Designing an antibody Fv against a Bacteroidota carrier domain

The target was a carrier domain-containing protein from Bacteroidota, possibly just one domain of it.

Target sequence: MKNQIIEQIRENLLEIIPELEGKIISNDEKLSDIGANSIDRAELIALTLEQLEKEIPRIELAGAQTINELAELIAEK

Starting Fv: VH: EVQLQQSGAELVRPGASVKLSCTASGFRFAFATMHWVKQRPEQGLEWIGRIQPNFNIKRYAPKFQDKATITADTSSNTAYLQLSSLTSEDTAVYYCTRQVYRRHDYLDYWGQGTTLTVSS VL: DIQMTQTTSSLSASLGDRVTISCRASQDISKKLNWYQQKPDGTVKLLIYYTSNLASGVPSRFSGSGSGTDYSLTISNLEQEDIATYFCQQNYDYPWTFGGGTKLEIK

Predicted complex (target, then binder):
Amino acid sequence: MKNQIIEQIRENLLEIIPELEGKIISNDEKLSDIGANSIDRAELIALTLEQLEKEIPRIELAGAQTINELAELIAEK
Amino acid sequence: EVQLQQSGAELVRPGASVKLSCTASGFRFAFATMHWVKQRPEQGLEWIGRIQPNFNIKRYAPKFQDKATITADTSSNTAYLQLSSLTSEDTAVYYCTRQVYRRHDYLDYWGQGTTLTVSS
Amino acid sequence: DIQMTQTTSSLSASLGDRVTISCRASQDISKKLNWYQQKPDGTVKLLIYYTSNLASGVPSRFSGSGSGTDYSLTISNLEQEDIATYFCQQNYDYPWTFGGGTKLEIK
Repeated sequence: MKNQIIEQIRENLLEIIPELEGKIISNDEKLSDIGANSIDRAELIALTLEQLEKEIPRIELAGAQTINELAELIAEK
Repeated sequence: EVQLQQSGAELVRPGASVKLSCTASGFRFAFATMHWVKQRPEQGLEWIGRIQPNFNIKRYAPKFQDKATITADTSSNTAYLQLSSLTSEDTAVYYCTRQVYRRHDYLDYWGQGTTLTVSS
Repeated sequence: DIQMTQTTSSLSASLGDRVTISCRASQDISKKLNWYQQKPDGTVKLLIYYTSNLASGVPSRFSGSGSGTDYSLTISNLEQEDIATYFCQQNYDYPWTFGGGTKLEIK
């Protein structure tokens, strides 16, 4: 589950921020350092949760700063 | 280039089941969301449901919950719509279509449609 | 379920005309309204998303407007290729629902 969520998050990032195409993105790199602003992060979360049919309050995900952290919280809840 | 190629026309008897296919190319099928839409001449367009292939997560319109089964095969980039216990009300054209998530949700690419005729 | 109503089922107009197709939702859908064009051969294309945004490759003679429950599609300078049936669709809540369609014919 976590690995599938990671891959979906990575694909969703490319959809939201096309400029990332072809760049090497670490799963432990901060989303802000990758280039995701607060609007991009909100969209990433919303899109990923909809695809998973999960209803997780955004505040419960607010502490996730990396792809790995976000995927782990989504998988646990 | 995005393409959605649907299977050919079907003529089936009442009470049977049928499985329609939609093969995708030009995008990462596993990570997209695929939808099925039914069209009858006097009833217009009806949303049947959707599937996210990566997670195998599905949602159906309540009307189709006991009629339709949506599946996907990521190895062949193919979405399927299975319809059971066919009646004349299932005679329609069935479309597969791709959802886009950028800022807003819409169905940007549609297959050519598959005609299903249920006749005794 | 949110009911989408297109009260005009068919329309006749001349080349060069301006036509407006109406769509009404049974509740406020917060501009989450898309328009699709279906050609006589069955081909379906997205025209407009989120009330007023033109989809890629759609001519600027198409425009959309509305809010709340009332929405419209306008085609300016009607061309032969615009012969089609036009459907509105809400994506505010599941199940997604479509209007009944408006068939446009050229006199």

The site spanned the target's helical residues Gln4, Ile5, Glu7, Gln8, Glu11, Ala46, Leu47, Glu50, Gln51 and Leu52, plus loop residues Met1 and Glu53. Numbering runs sequentially along each chain. Binder residues carry a VH or VL label, and all others belong to the target. Every structure and binding effect here was computed, not measured.

Trial 1 made VH Phe31Tyr + Gln52Tyr + Ile57Leu + Arg59His in the starting design. VH Phe31 had rested against Glu7, Gln8 and Glu11, VH Gln52 had hydrogen-bonded to Gln8, VH Ile57 had touched Leu52 and Glu53, and VH Arg59 had formed a salt bridge with Glu53. The variant was dropped, with far worse predicted binding. It could not be placed reliably, though added bulk and lost charge were plausible causes.

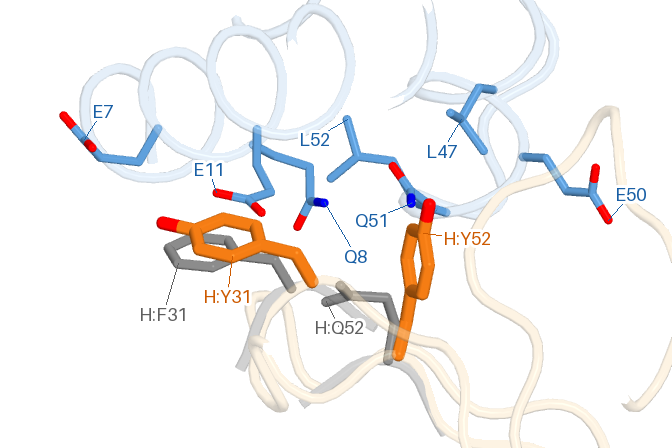
VH Phe31Tyr + Gln52Tyr laid onto the earlier pose near Gln8 and Gln51, with old side chains gray, new ones orange and target residues blue. Only one of the repeated predictions is pictured each time, with dashes for its possible hydrogen bonds; a bond that most other predictions lack is treated as absent in the text.

Trial 2 tested VH Ala30Leu + Arg50Lys + Arg103Lys. VH Ala30 had grazed Gln8, VH Arg50 had bonded to Glu53 and the Glu50 backbone, and VH Arg103 had paired with Glu43. Predicted affinity held about level, and the starting design remained the current lead. VH Lys50 kept the Glu53 bridge, VH Lys103 only brushed Glu43, and VH Leu30 found no stable partner. The Glu43 bridge therefore seemed dispensable.

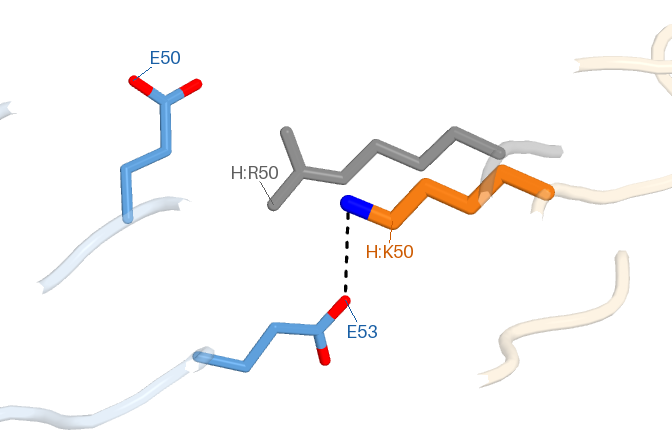
VH Arg50Lys beside Glu50 and Glu53.

Trial 3 combined VH Phe31Gly + Gln99Met + Val100Leu. Besides its side-chain packing, VH Phe31 had made a backbone hydrogen bond to Gln8, while VH Gln99 and Val100 had skimmed Glu50 and Glu15, respectively. The binder was predicted to be far less able to bind. No dependable pose emerged, and removal of the ring was a likely but unisolated cause.

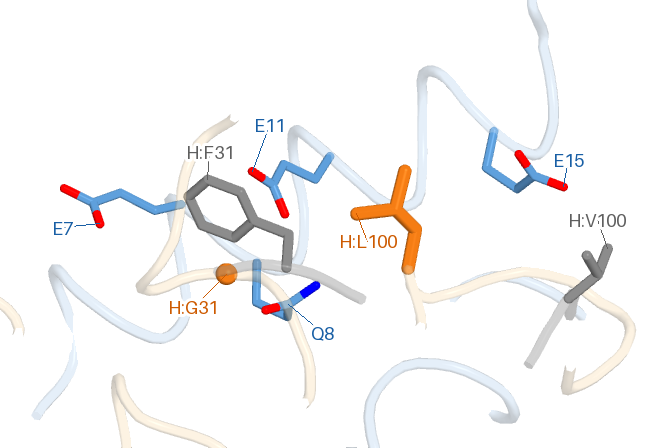
VH Phe31Gly + Val100Leu with Glu7, Gln8, Glu11 and Glu15.

Trial 4 joined VH Arg28Thr + Phe55Leu + Tyr101Phe + VL Tyr94Asp. VH Arg28 had paired with Glu11, and VH Phe55 had covered Gln4, Ile5, Gln8, Gln51 and Leu52. VH Tyr101 had lain against Leu47, Glu50 and Gln51, and VL Tyr94 had hydrogen-bonded to Glu50. These mutations made the modelled binder far less sticky. Its pose was uncertain, but removing a positive charge and adding a negative one probably suited this acidic surface poorly.

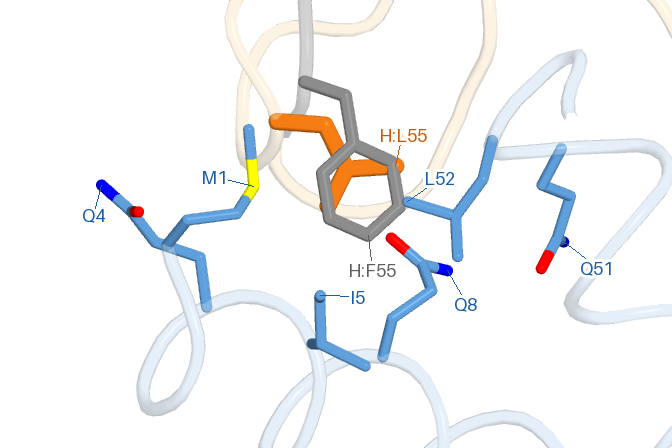
VH Phe55Leu among Gln4, Ile5, Gln8 and Leu52.

Trial 5 introduced VH Arg28Lys + Ala30Arg + Ala32Ser. The arginine had bridged to Glu11, VH Ala30 had just reached Gln8, and VH Ala32 had lacked a steady contact. Predicted affinity increased, and this became the current lead. VH Lys28 preserved its bridge, VH Arg30 formed a new one with Glu7, and VH Ser32 stayed uninvolved. The added charge pair was the likeliest explanation, although it was not tested alone.

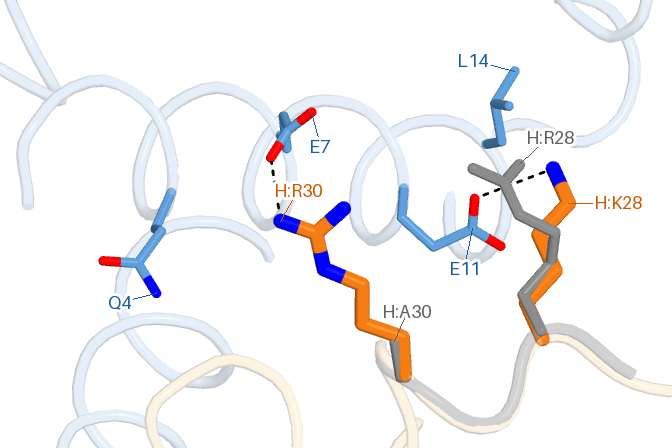
VH Arg28Lys + Ala30Arg near Glu7 and Glu11.

Trial 6 made VH Arg50Tyr + Phe55Tyr + VL Tyr94His. VH Arg50 had bridged Glu50 and Glu53, VH Phe55 had covered the patch around Ile5 and Leu52, and VL Tyr94 had bonded to Glu50. The variant was expected to engage far less tightly than the current lead. It had no trustworthy pose, but tyrosine, unlike the earlier lysine, could not supply a positive charge at VH position 50.

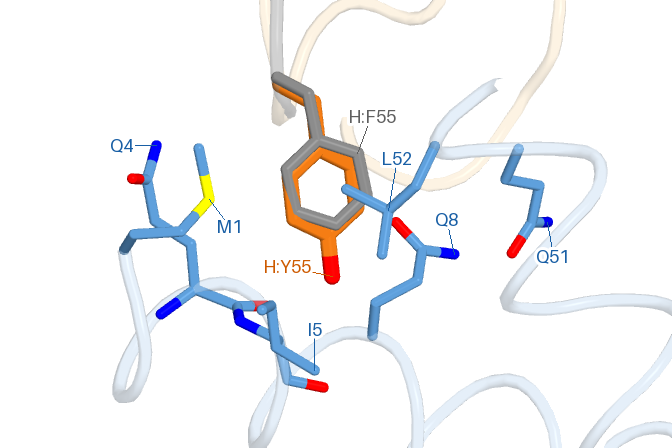
VH Phe55Tyr laid onto the earlier pose near Ile5 and Leu52.

Trial 7 tested VH Arg50Asp + Asn54Asp + Arg59Lys + Tyr101Phe. Both arginines had paired with Glu53, VH Asn54 had hydrogen-bonded to Gln4 and Gln8, and VH Tyr101 had touched Leu47. This variant was discarded, its predicted binding far poorer. No clear placement resulted, perhaps because the acidic site repelled the new aspartates.

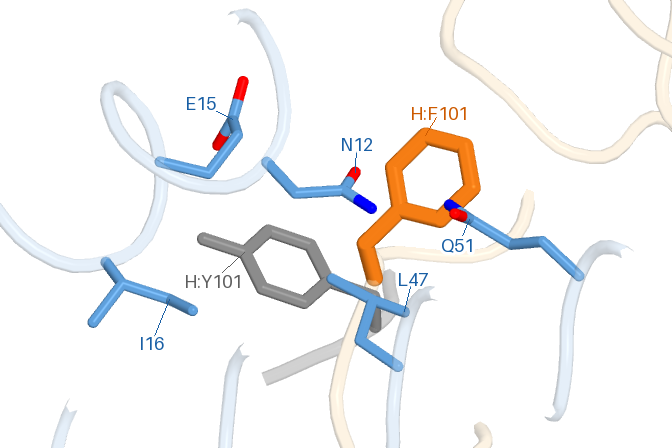
VH Tyr101Phe laid onto the earlier pose near Leu47 and Gln51.

Trial 8 made VH Asp108Tyr alone, at a position with no steady target contact. Computed affinity rose, and the mutation was carried forward. The tyrosine also stayed off the target, but VH Arg98 gained a salt bridge with Glu15. Removing the aspartate may have freed that arginine or simply made the binder less negative.

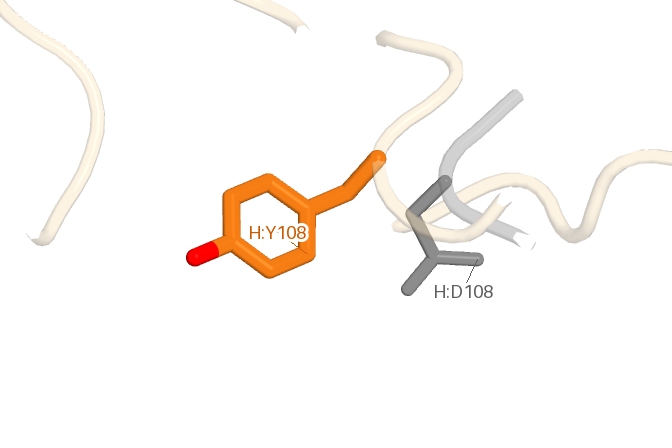
VH Asp108Tyr, with no target residue close enough to draw.

Trial 9 combined VH Thr33Val + Phe55Leu + Arg102Lys. VH Thr33 had grazed Gln51, VH Phe55 had contacted Gln4, Ile5, Gln8 and Leu52, and VH Arg102 had held no lasting contact. The variant was predicted to bind less well and was set aside. VH Val33 pressed against Gln51 and VH Arg50 bonded to its backbone, but VH Leu55 reached only Gln4 and Leu52, and the Glu15 bridge disappeared. Those losses may have outweighed the gains in this combination.

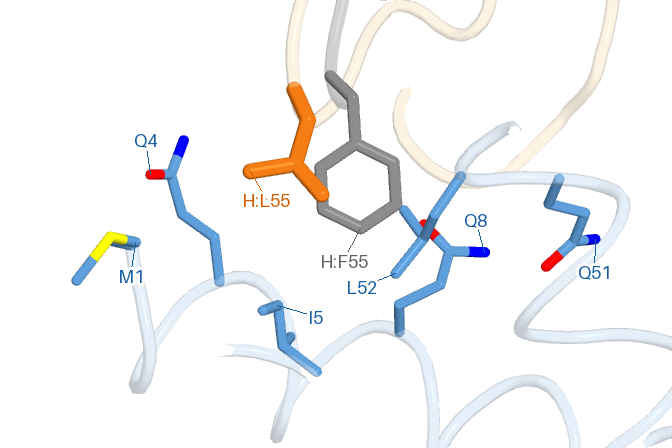
VH Phe55Leu with Gln4, Ile5, Gln8 and Leu52.

Trial 10 made only VH Phe31Trp, replacing the ring that lay across Glu7, Gln8 and Glu11. The modelled binder became far less sticky. Tryptophan kept the local contacts, yet VH Arg30 lost Glu7 and VH Asn54 lost its hydrogen bonds to Gln4. The larger ring probably displaced its neighbours from their partners.

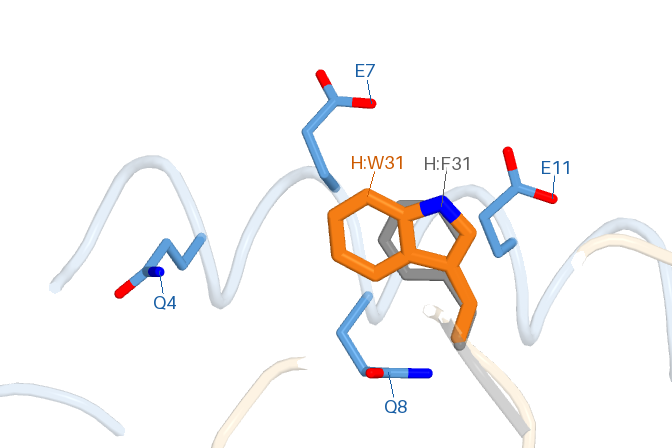
VH Phe31Trp against Gln4, Glu7, Gln8 and Glu11.

Trial 11 tested VH Thr33Val + Gln52Gly + Phe55Leu + Asp105Pro. VH Thr33 and Phe55 sat as before trial 9, VH Gln52 had contacted Gln8 and Gln51, and VH Asp105 had stood near the like-charged Glu50. The mutations raised predicted affinity, giving a new current lead. VH Val33 and Leu55 behaved as in trial 9, VH Gly52 made no steady contact, and VH Pro105 brushed Glu50. VH Arg50 added contacts with the Gln51 backbone and Glu53, and VH Tyr101 settled against Glu50. The Glu15 and Glu43 bridges were lost, as was the VL Tyr94 hydrogen bond. Relieved repulsion or room opened by glycine may explain the contrast with trial 9, but neither was isolated.

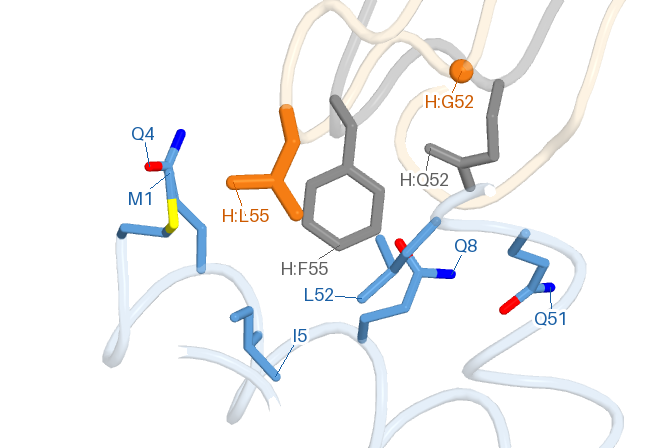
VH Phe55Leu + Gln52Gly near Gln4, Gln8, Gln51 and Leu52.

Trial 12 made VL Trp96Tyr, where the tryptophan had no consistent target contact. The variant was expected to engage about as tightly as the current lead and was not adopted. The tyrosine grazed Glu50, while VH Pro105 packed against Glu50 and VL Tyr94 against Glu53. These contacts apparently added little.

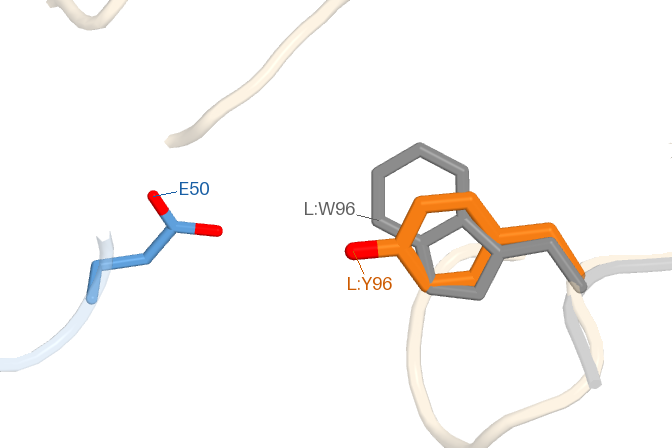
VL Trp96Tyr beside Glu50.

Trial 13 joined VH Lys28Asn + Ile57Met + Arg59Tyr. The lysine had paired with Glu11, the isoleucine had rested on Leu52 and Glu53, and the arginine had paired with Glu53. The variant was rejected for far weaker predicted binding. Its placement was unreliable, plausibly because charged anchors at both ends of the site were gone.

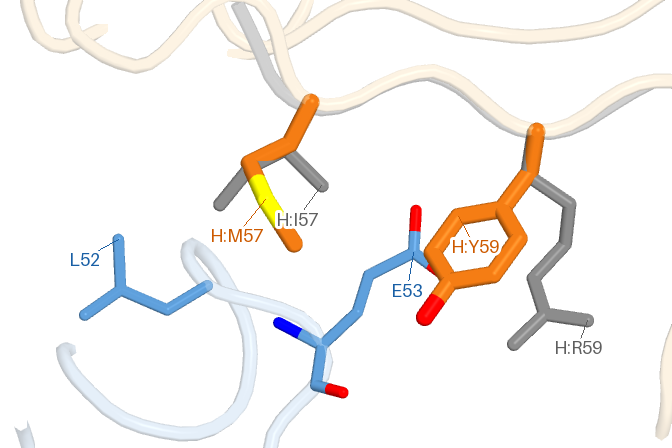
VH Ile57Met + Arg59Tyr laid onto the earlier pose near Leu52 and Glu53.

Trial 14 made VL Asn91Asp, at a position without a steady target partner. Computed affinity stayed about the same, and the current lead stood. The aspartate made no stable contact either, suggesting that an acid was tolerable away from the target's glutamates.

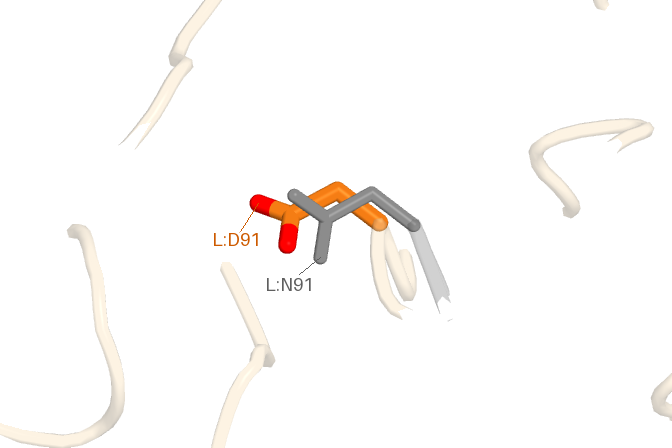
VL Asn91Asp, with no target residue near enough to show.

Trial 15 tested VH Arg30Tyr + Arg59Tyr + Tyr101Trp. The arginines had bridged to Glu7 and Glu53, respectively, and the tyrosine had lain against Ala46, Leu47 and Glu50. The binder was predicted to be far less able to bind. No convincing pose was found, and lost charge, added bulk or both could have been responsible.

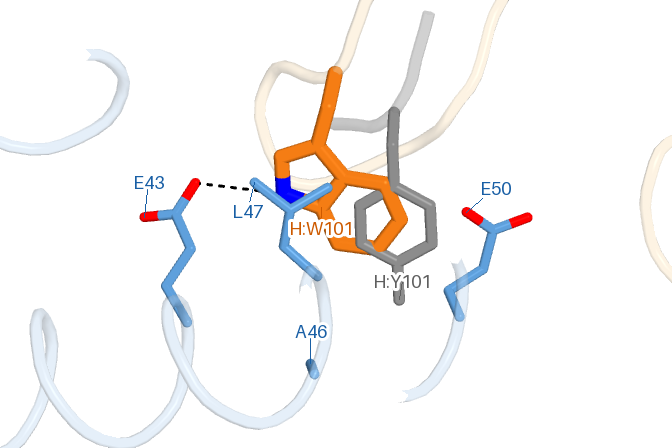
VH Tyr101Trp near Glu43, Ala46, Leu47 and Glu50.

The best design was that of trial 11, which also carried the mutations of trials 5 and 8. It had a confidently modelled interface and was predicted to bind far better than the start.

Final Fv: VH: EVQLQQSGAELVRPGASVKLSCTASGFKFRFSVMHWVKQRPEQGLEWIGRIGPNLNIKRYAPKFQDKATITADTSSNTAYLQLSSLTSEDTAVYYCTRQVYRRHPYLYYWGQGTTLTVSS VL: DIQMTQTTSSLSASLGDRVTISCRASQDISKKLNWYQQKPDGTVKLLIYYTSNLASGVPSRFSGSGSGTDYSLTISNLEQEDIATYFCQQNYDYPWTFGGGTKLEIK

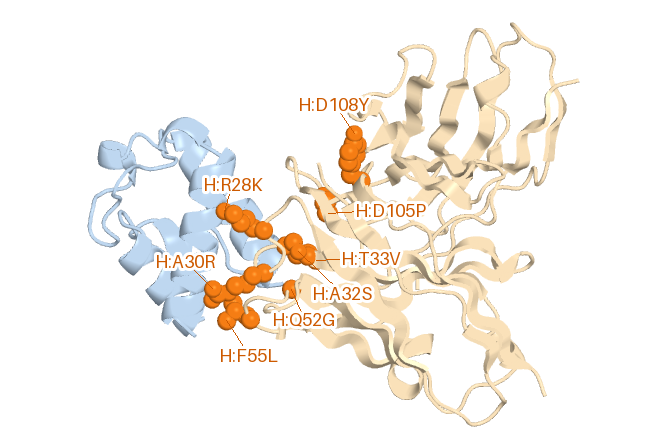
The final complex, with the target pale blue, the binder pale orange and side chains that differ from the start as orange spheres.

Overall, the predictions favored positive side chains facing the target's glutamates: VH Lys28 at Glu11, VH Arg30 at Glu7, VH Arg50 at Glu50 and Glu53, and VH Arg59 at Glu53. Between these, they favored phenylalanine at VH position 31 and hydrogen bonding from VH Asn54 to Gln4 and Gln8 and from VH Gln99 to Glu50. Nonpolar packing came from VH Val33 on Gln51, VH Leu55 and Ile57 around Leu52, and VH Tyr101 by Leu47, though the valine and leuc­ine were retained only alongside VH Gly52 and Pro105. The predictions also favored removing VH Asp108, despite its lack of direct contact. They most clearly disfavored tryptophan at VH position 31, and combinations that stripped the positive anchors or placed acids facing the site also fared poorly.